# Nanobody side chains and a fungal HMG box

How does a binder cover the greasy parts of a surface when charged groups lie right beside them? The target, a fungal HMG box domain-containing protein, poses this problem with helices that mix aromatic rings and methionine among glutamates and aspartates. Burying nonpolar surface is generally favorable, while stripping water from a charge is costly.

Target sequence: MPKDETKRPRDRKKKDPNAPKRAMSAYMFFANEQRETVREENPGIAFGQVGKVLGEKWRALTTEEKAPYEKMAQDDKKRYEADKAKYNGTV

Starting nanobody (VHH): EVQLVESGGGLVQPGRSLTLSCAASGFTDYIYEMGWYRQAPGKQRELVAAIGILTTKYADSVKGRFTISRDNAKNSIYLQMNSLRPEDTALYYCAARSFREPDQRYWGQGTQVTVSS

Computed backbone of the complex, before any changes:
């Protein structure tokens, strides 16, 4: 049998606290940094509108302005893949 | 262990300058934002300056006099305080937020700045 027979999928709907954190996208790094500022600049903003404003701000960034977030996302993907390999090896 | 270590506080005369430094250590993920807050006796702690990846914020009371800067390689921030006034007298705290704990600000122990004749 292929090696996949040694892996018995189980329902993992509940989050495993020891599982590695998933990689964040460049937009997610930007949004986490800017969410508080958007709320401060827009007092009383509706709950669903914060995401719209963040998306608009993200799309307005130049390639140069996005570059540090893209770098962070690339590095976090490498971190995630390394952590995932270790996690799978310990189970 | 996460640590924020402030330095550079002291007693100075009005109109003089000081530079505060803060070094962060023990973080295992990205530090989104670092900043300076201050608390004078009998007052609430207030933001002085904060620096993120693309953004810098200043309290209105310090704009034009204080400059925050960041050295990402050292996980450090600096606060250049020019034209100091007696009302700048306070305990100055370094603060940081990391990606995986977005609701938690980590705090240093504070460094005292006293502006007096």
């Amino acid at each position: 049998m292929p090696k996949d027979e040694t892996k018995r999928p189980r329902d993992r709907k509940k989050k495993d606290p020891n599982a590695p954190k998933r990689a964040m996208s460049a937009y997610m790094f930007f949004a986490n940094e800017q969410r508080e500022t958007v709320r401060e600049e827009n007092p009383g903003i509706a709950f669903g509108q914060v995401g719209k404003v963040l998306g608009e701000k993200w799309r307005a960034l130049t390639t140069e302005e996005k570059a540090p977030y893209e770098k962070m996302a690339q590095d976090d993907k490498k971190r995630y893949e390394a952590d995932k390999a270790k996690y799978n090896g310990t189970v | 262990e996460v640590q924020l270590v402030e330095s550079g506080g002291g007693l100075v005369q009005p109109g003089r300058s000081l530079t505060l430094s803060c070094a962060a250590s023990g973080f295992t993920d990205y530090i989104y934002e670092m900043g300076w807050y201050r608390q004078a006796p009998g007052k609430q702690r207030e933001l002085v300056a904060a620096i993120g990846i693309l953004t810098t914020k200043y309290a209105d009371s310090v704009k034009g006099r204080f400059t925050i800067s960041r050295d990402n390689a050292k996980n450090s921030i600096y606060l250049q305080m020019n034209s100091l006034r007696p009302e700048d007298t306070a305990l100055y705290y370094c603060a940081a937020r990391s990606f995986r704990e977005p609701d938690q600000r980590y705090w240093g122990q504070g460094t005292q700045v006293t502006v007096s004749s």

The structures here are modelled, and every effect on binding is a prediction drawn from them, not a measurement. Residues are numbered sequentially along each chain, not by an antibody scheme, and CDR1, CDR2 and CDR3 are the binder's recognition loops. Each design is made from the running best, initially the starting nanobody, and compared with it. Mutations carry forward only when a design becomes the running best.

1. Q: What happens on mutating the binder's Thr55 to His in CDR2?

A: Predicted binding is about the same, so Thr55 stays. Threonine only grazes target Glu33 and Gln34, and histidine lies just as loosely by Gln34 and Thr37. The position appears too peripheral for this exchange to matter.

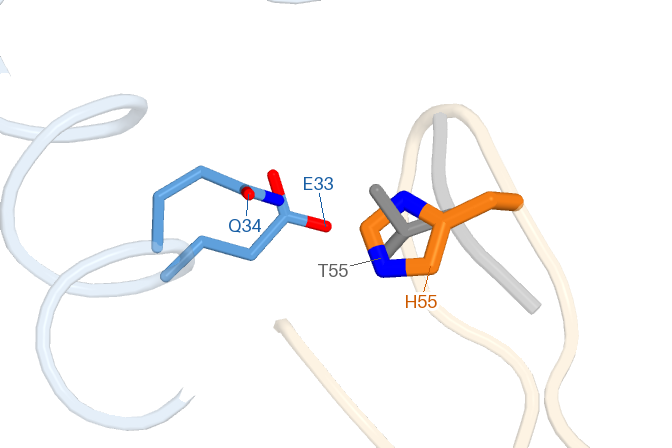
Thr55 to His near target Glu33 and Gln34, with the old side chain gray, the new one orange and target residues blue. Each close-up shows one of several predicted models, with close polar atoms joined by dashes; some don't hold up in repeat predictions, and the text doesn't count them.

2. Q: How does the binder fare with Ile31 to Met and Glu33 to Asn, both in CDR1?

A: The modelled interface improves, and this design becomes the running best. Binder Glu33 sits close to target Glu36, another negative charge, whereas Asn33 is neutral and has no persistent target contact. Neither isoleucine nor methionine at 31 has one here either. Relief of repulsion is a plausible reason, though the mutations are not tested separately.

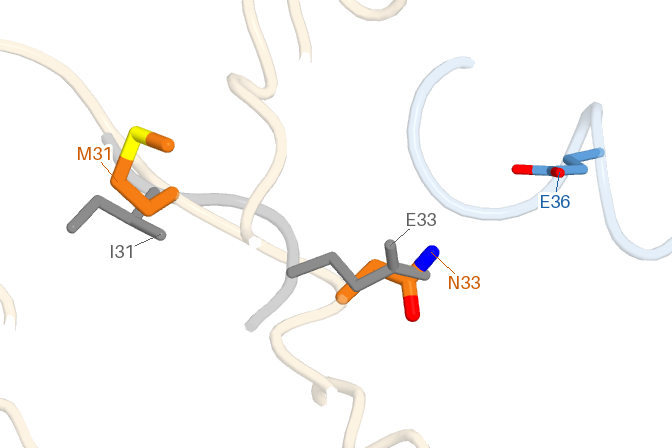
Binder Glu33 to Asn and Ile31 to Met, with target Glu36.

3. Q: What follows from the binder mutations Tyr32 to Ala in CDR1 and Phe99 to Tyr in CDR3?

A: Predicted binding hardly moves, and neither is kept. Position 32 has no lasting target contact before or after. Like phenylalanine, Tyr99 rests against target Phe29, Glu33 and Met72 and makes a backbone hydrogen bond to Asn32. It adds a hydrogen bond to target Glu33, which may only repay the cost of taking its hydroxyl out of water.

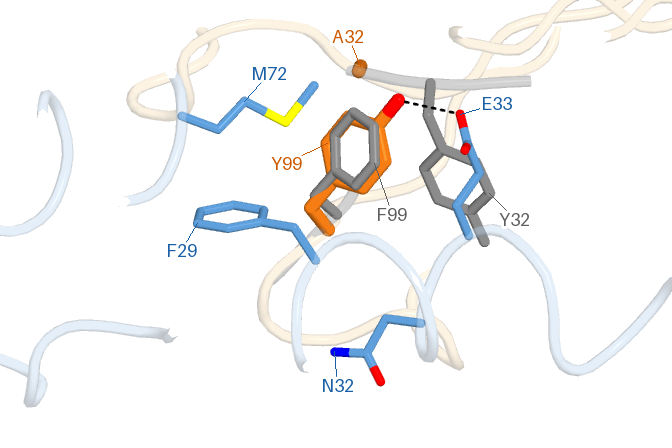
Phe99 to Tyr and Tyr32 to Ala, with target Phe29, Asn32, Glu33 and Met72.

4. Q: What is the effect of Leu54 to Phe in the binder's CDR2?

A: Predicted binding is weaker, so Leu54 remains. Leucine nestles among target Leu61, Glu65 and Tyr69. Phenylalanine keeps Tyr69 but exchanges the others for Pro68, suggesting that a broad, flat ring cannot settle where leucine does.

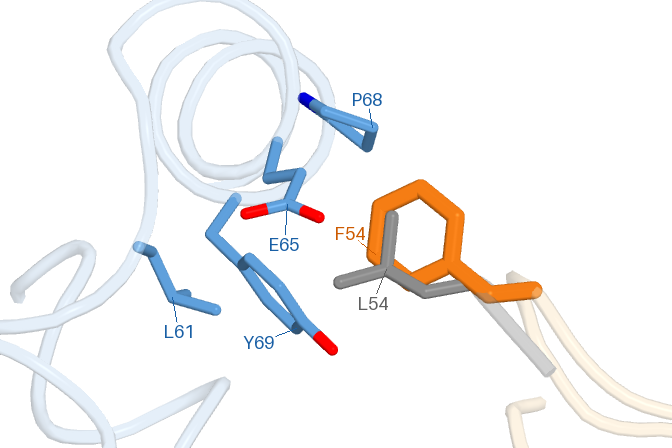
Leu54 to Phe beside target Leu61, Glu65, Pro68 and Tyr69.

5. Q: How does the complex respond to Phe99 to Leu in the binder's CDR3?

A: The mutation is predicted to stabilize the complex greatly, giving a new running best. Leu99 keeps the backbone hydrogen bond to target Asn32 and the contacts with Glu33 and Met72, but gives up Phe29. Binder Met31 now reaches target Phe29 and Met72, and binder Asn33 hydrogen-bonds to target Glu33. The smaller side chain seems to let CDR1 close in, outweighing the loss of a salt bridge between binder Arg97 and target Glu36.

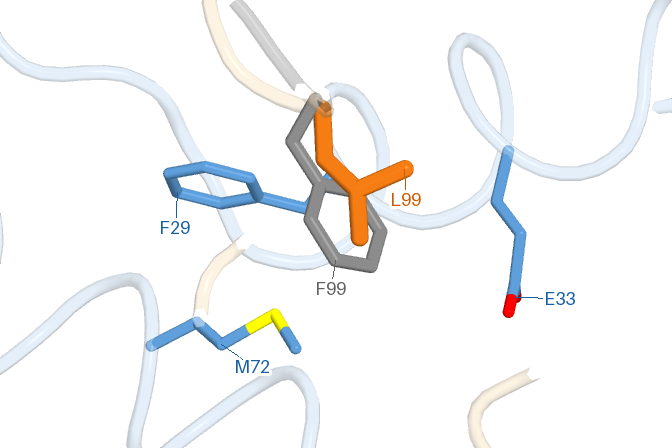
Phe99 to Leu beside target Phe29, Glu33 and Met72.

6. Q: What does Arg100 to Phe do in the binder's CDR3?

A: It leaves predicted binding much as it is, and Arg100 stays. Arginine touches target Met24 and forms a salt bridge with Asp76, but lies near the positive Arg79. Phenylalanine spreads over target Lys21, Met24, Phe29, Asp76 and Arg79, with a backbone hydrogen bond to Lys21. These gains may simply offset losing the salt bridge and the hydrogen bond from binder Asn33 to target Glu33.

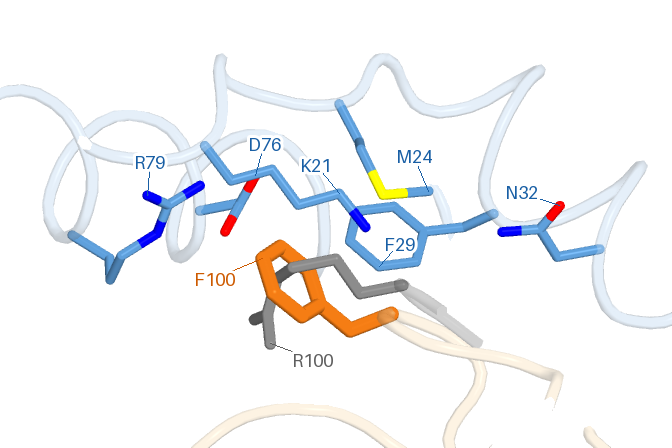
Arg100 to Phe among target Lys21, Met24, Phe29, Asp76 and Arg79.

7. Q: What comes of combining the binder mutations Ile53 to Leu in CDR2 and Arg100 to Glu in CDR3?

A: The modelled interface deteriorates sharply, and both are dropped. In the running best, Ile53 lies against target Glu33, Pro68, Tyr69 and Met72. The variant cannot be placed reliably on the target, so its contacts offer no explanation. Glutamate might repel target Asp76, arginine's former partner, but the altered branching at 53 could also contribute.

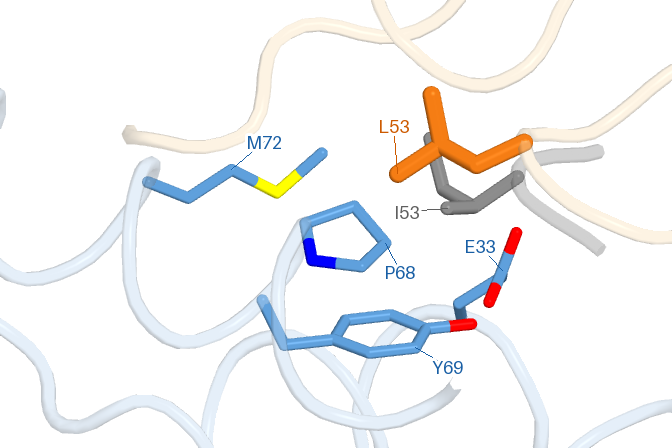
Ile53 to Leu, overlaid on the earlier design's pose, with target Glu33, Pro68, Tyr69 and Met72.

8. Q: Where do Met31 to His in CDR1 and Glu101 to Asn in CDR3 leave the binder?

A: The design is about level in predicted binding, so the running best stands. Met31 touches target Phe29, Met72, Asp75 and Asp76; histidine keeps all but Asp76 and hydrogen-bonds to the Met72 backbone. Asn101 loses glutamate's salt bridge with target Lys21. Binder Arg100 gains packing against target Asp76 and a hydrogen bond to the Arg22 backbone, so gains and losses may cancel.

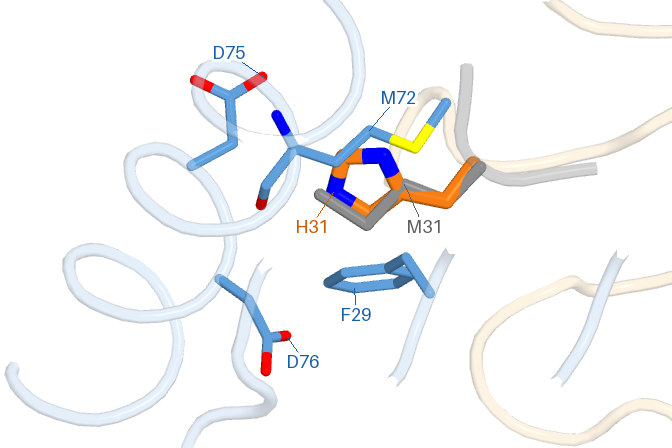
Met31 to His beside target Phe29, Met72, Asp75 and Asp76.

9. Q: What results from Asn33 to Phe in the binder's CDR1?

A: Predicted binding is far weaker, and Asn33 is retained. Asparagine lies against target Glu33 and hydrogen-bonds to it, while phenylalanine scarcely reaches it. Binder Arg97 also loses hydrogen bonds to the backbone of target Asn32 and Glu33. A bulky nonpolar ring probably disturbs this whole polar neighborhood.

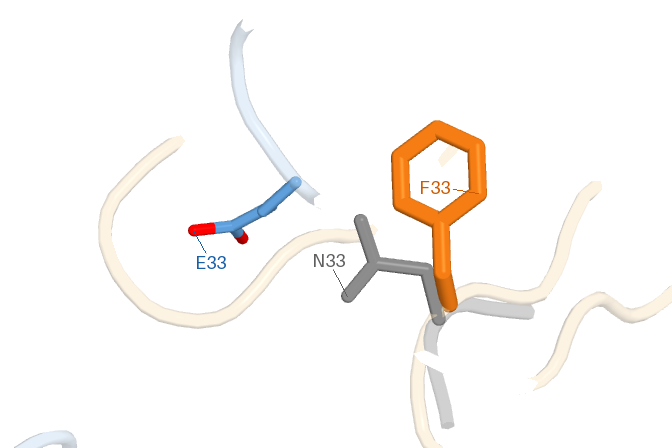
Binder Asn33 to Phe, with target Glu33.

10. Q: How does Tyr30 to Phe in the binder's CDR1 turn out?

A: Predicted stability is essentially unchanged, and Tyr30 stays. Tyrosine leans on target Lys71 and Met72 and hydrogen-bonds to Asp75. Without the hydroxyl, the ring has no consistent target contact. The hydroxyl may hold the ring in place, but the contacts do not explain why losing it costs so little.

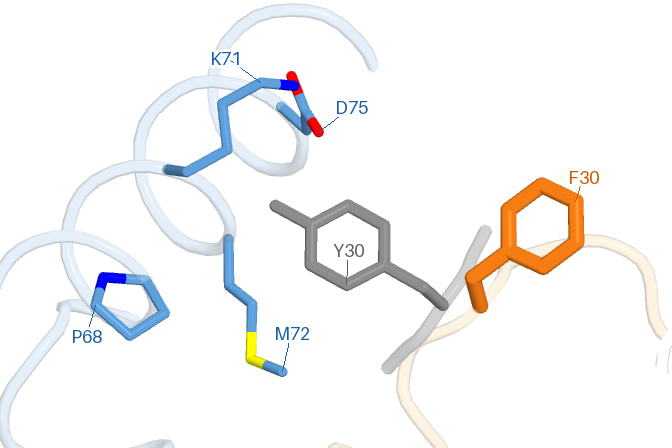
Tyr30 to Phe near target Pro68, Lys71, Met72 and Asp75.

11. Q: What happens when the binder takes Met31 to Lys in CDR1 and Leu54 to Ile in CDR2?

A: The pair is predicted to destabilize the complex and is not kept. Ile54 meets the same target residues as leucine: Leu61, Glu65 and Tyr69. Lys31 keeps target Met72 but loses Phe29, Asp75 and Asp76, forming no salt bridge despite its charge. Binder Arg100 gains a hydrogen bond to the target's Arg22 backbone. Lost packing at 31 is a plausible cost, although neither mutation is isolated.

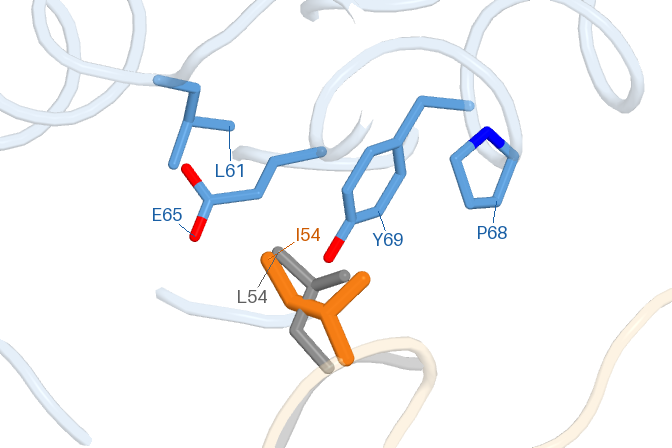
Leu54 to Ile beside target Leu61, Glu65, Pro68 and Tyr69.

12. Q: What is the effect of Ile53 to Thr in the binder's CDR2?

A: Predicted binding is stronger, and Thr53 joins the running best. Threonine keeps the backbone hydrogen bond to target Glu33 and the contacts with Pro68 and Tyr69. It trades packing against target Glu33 and Met72 for a further hydrogen bond to that glutamate, while binder Tyr30 settles against target Asp75. Branched like isoleucine but bearing a hydroxyl, threonine seems suited to this border between acidic and nonpolar surface.

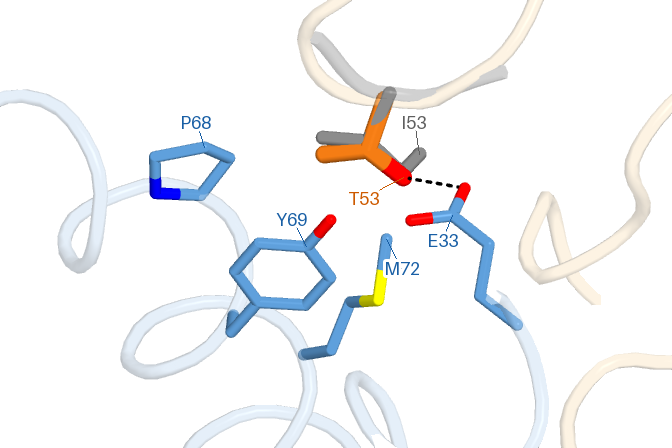
Ile53 to Thr beside target Glu33, Pro68, Tyr69 and Met72.

13. Q: How does the binder fare with Arg100 to Lys in CDR3?

A: The modelled interface holds steady, so Arg100 remains. Both residues touch target Met24, pair with Asp76 and sit near the like charge of Arg79. Lysine also reaches target Phe29, which apparently adds little.

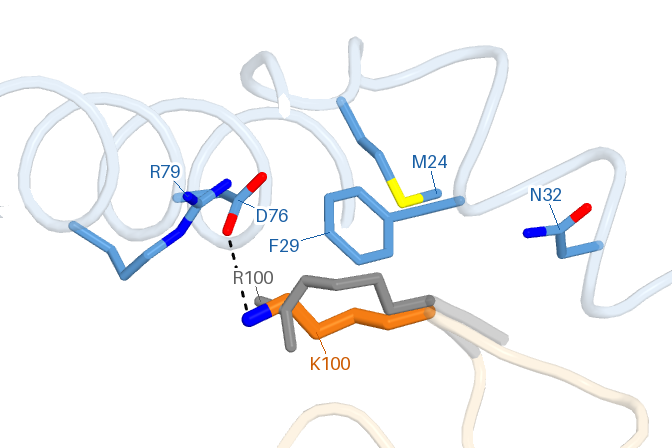
Arg100 to Lys among target Met24, Phe29, Asp76 and Arg79.

14. Q: What follows from the binder mutations Asn33 to Gln in CDR1 and Glu101 to Asp in CDR3?

A: Little changes in predicted binding, and neither carries forward. The longer Gln33 loses the hydrogen bond to target Glu33 and only brushes it, while the shorter Asp101 loses the salt bridge with target Lys21. Neither link appears essential, which suggests that phenylalanine in design 9 does more than remove asparagine's hydrogen bond.

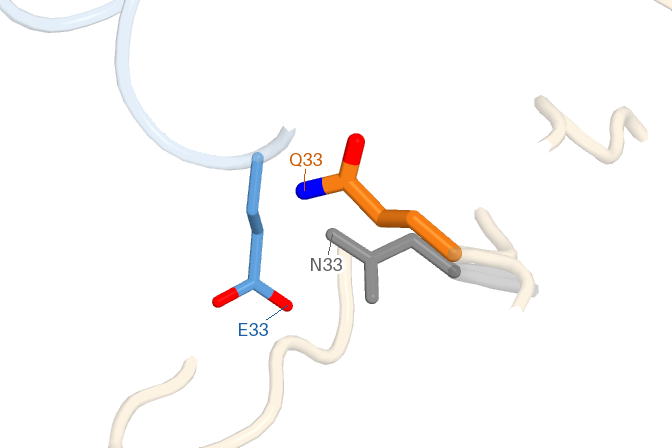
Binder Asn33 to Gln, with target Glu33.

15. Q: What does Arg105 to Tyr do in the binder's CDR3?

A: The complex is predicted to be about as stable as before, and Arg105 stays. Arginine forms a salt bridge with target Glu36, whereas tyrosine finds no regular partner. The bridge may be worth little because water competes for both charges.

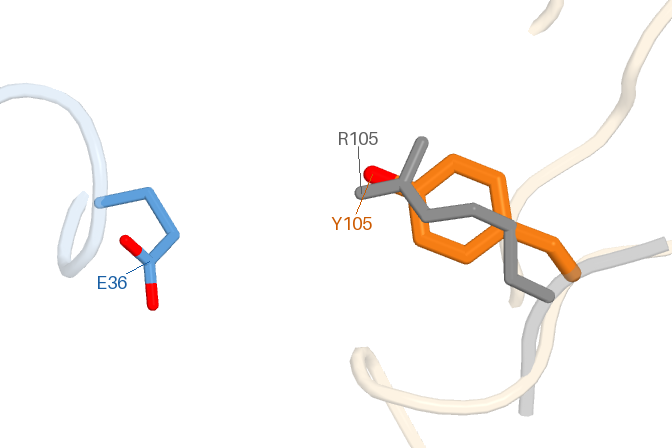
Arg105 to Tyr, with target Glu36.

16. Q: How does the binder respond to Thr53 to Phe in CDR2 with Leu99 to His in CDR3?

A: Predicted binding is much weaker, and both are discarded. Phe53 makes contacts like isoleucine's but lacks threonine's side-chain hydrogen bond to target Glu33. His99 touches only target Phe29, losing Glu33, Met72 and the backbone bond to Asn32. In CDR1, Met31 parts from target Asp75 and Asp76, and Asn33 loses its bond to target Glu33. New contacts from binder Leu54 to target Phe30 and binder Arg100 to target Arg22 do not compensate. Crowding is a reasonable inference, but either ring could be responsible.

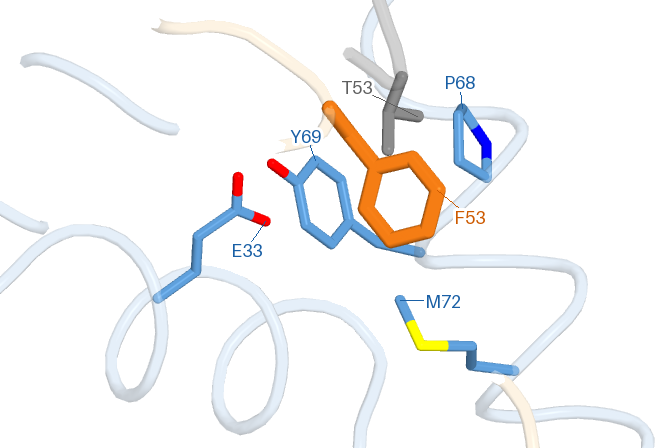
Thr53 to Phe beside target Glu33, Pro68, Tyr69 and Met72.

The overall best is design 12, with far stronger predicted binding than the start and a confidently modelled interface. It carries the binder mutations Ile31 to Met, Glu33 to Asn, Ile53 to Thr and Phe99 to Leu.

Final sequence: EVQLVESGGGLVQPGRSLTLSCAASGFTDYMYNMGWYRQAPGKQRELVAAIGTLTTKYADSVKGRFTISRDNAKNSIYLQMNSLRPEDTALYYCAARSLREPDQRYWGQGTQVTVSS

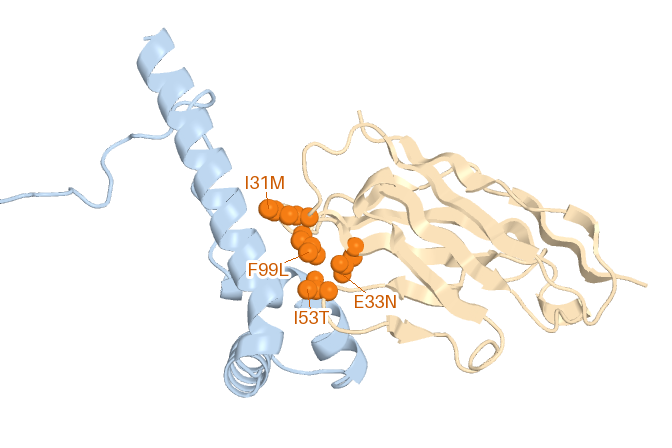
The whole final complex, with the target pale blue, the binder pale orange and side chains that differ from the start as orange spheres.

For this target, the predictions favor modestly sized side chains at the center of the interface. Binder Leu99 and the flexible Met31 share target Phe29 and Met72 in the final model, with leucine giving the largest predicted gain. Binder Leu54 supplies an aliphatic fit to target Leu61, Glu65 and Tyr69. Around target Glu33, the preference is for small, neutral hydrogen-bond donors such as binder Thr53 and Asn33.

Around that core, binder Lys57 pairs with target Glu40, Arg97 and Arg105 with target Glu36, Arg100 with target Asp76, and Glu101 with target Lys21. Binder positions 57 and 97 are untested, while the salt bridges at 100, 101 and 105, like the contacts of Tyr30, can each be lost with little predicted change.

The predictions argue against phenylalanine at binder positions 33, 54 and 99. On the less certain evidence of paired mutations, they also discourage acidic residues at 33 and 100, lysine at 31, isoleucine at 54, leucine or phenylalanine at 53, and histidine at 99.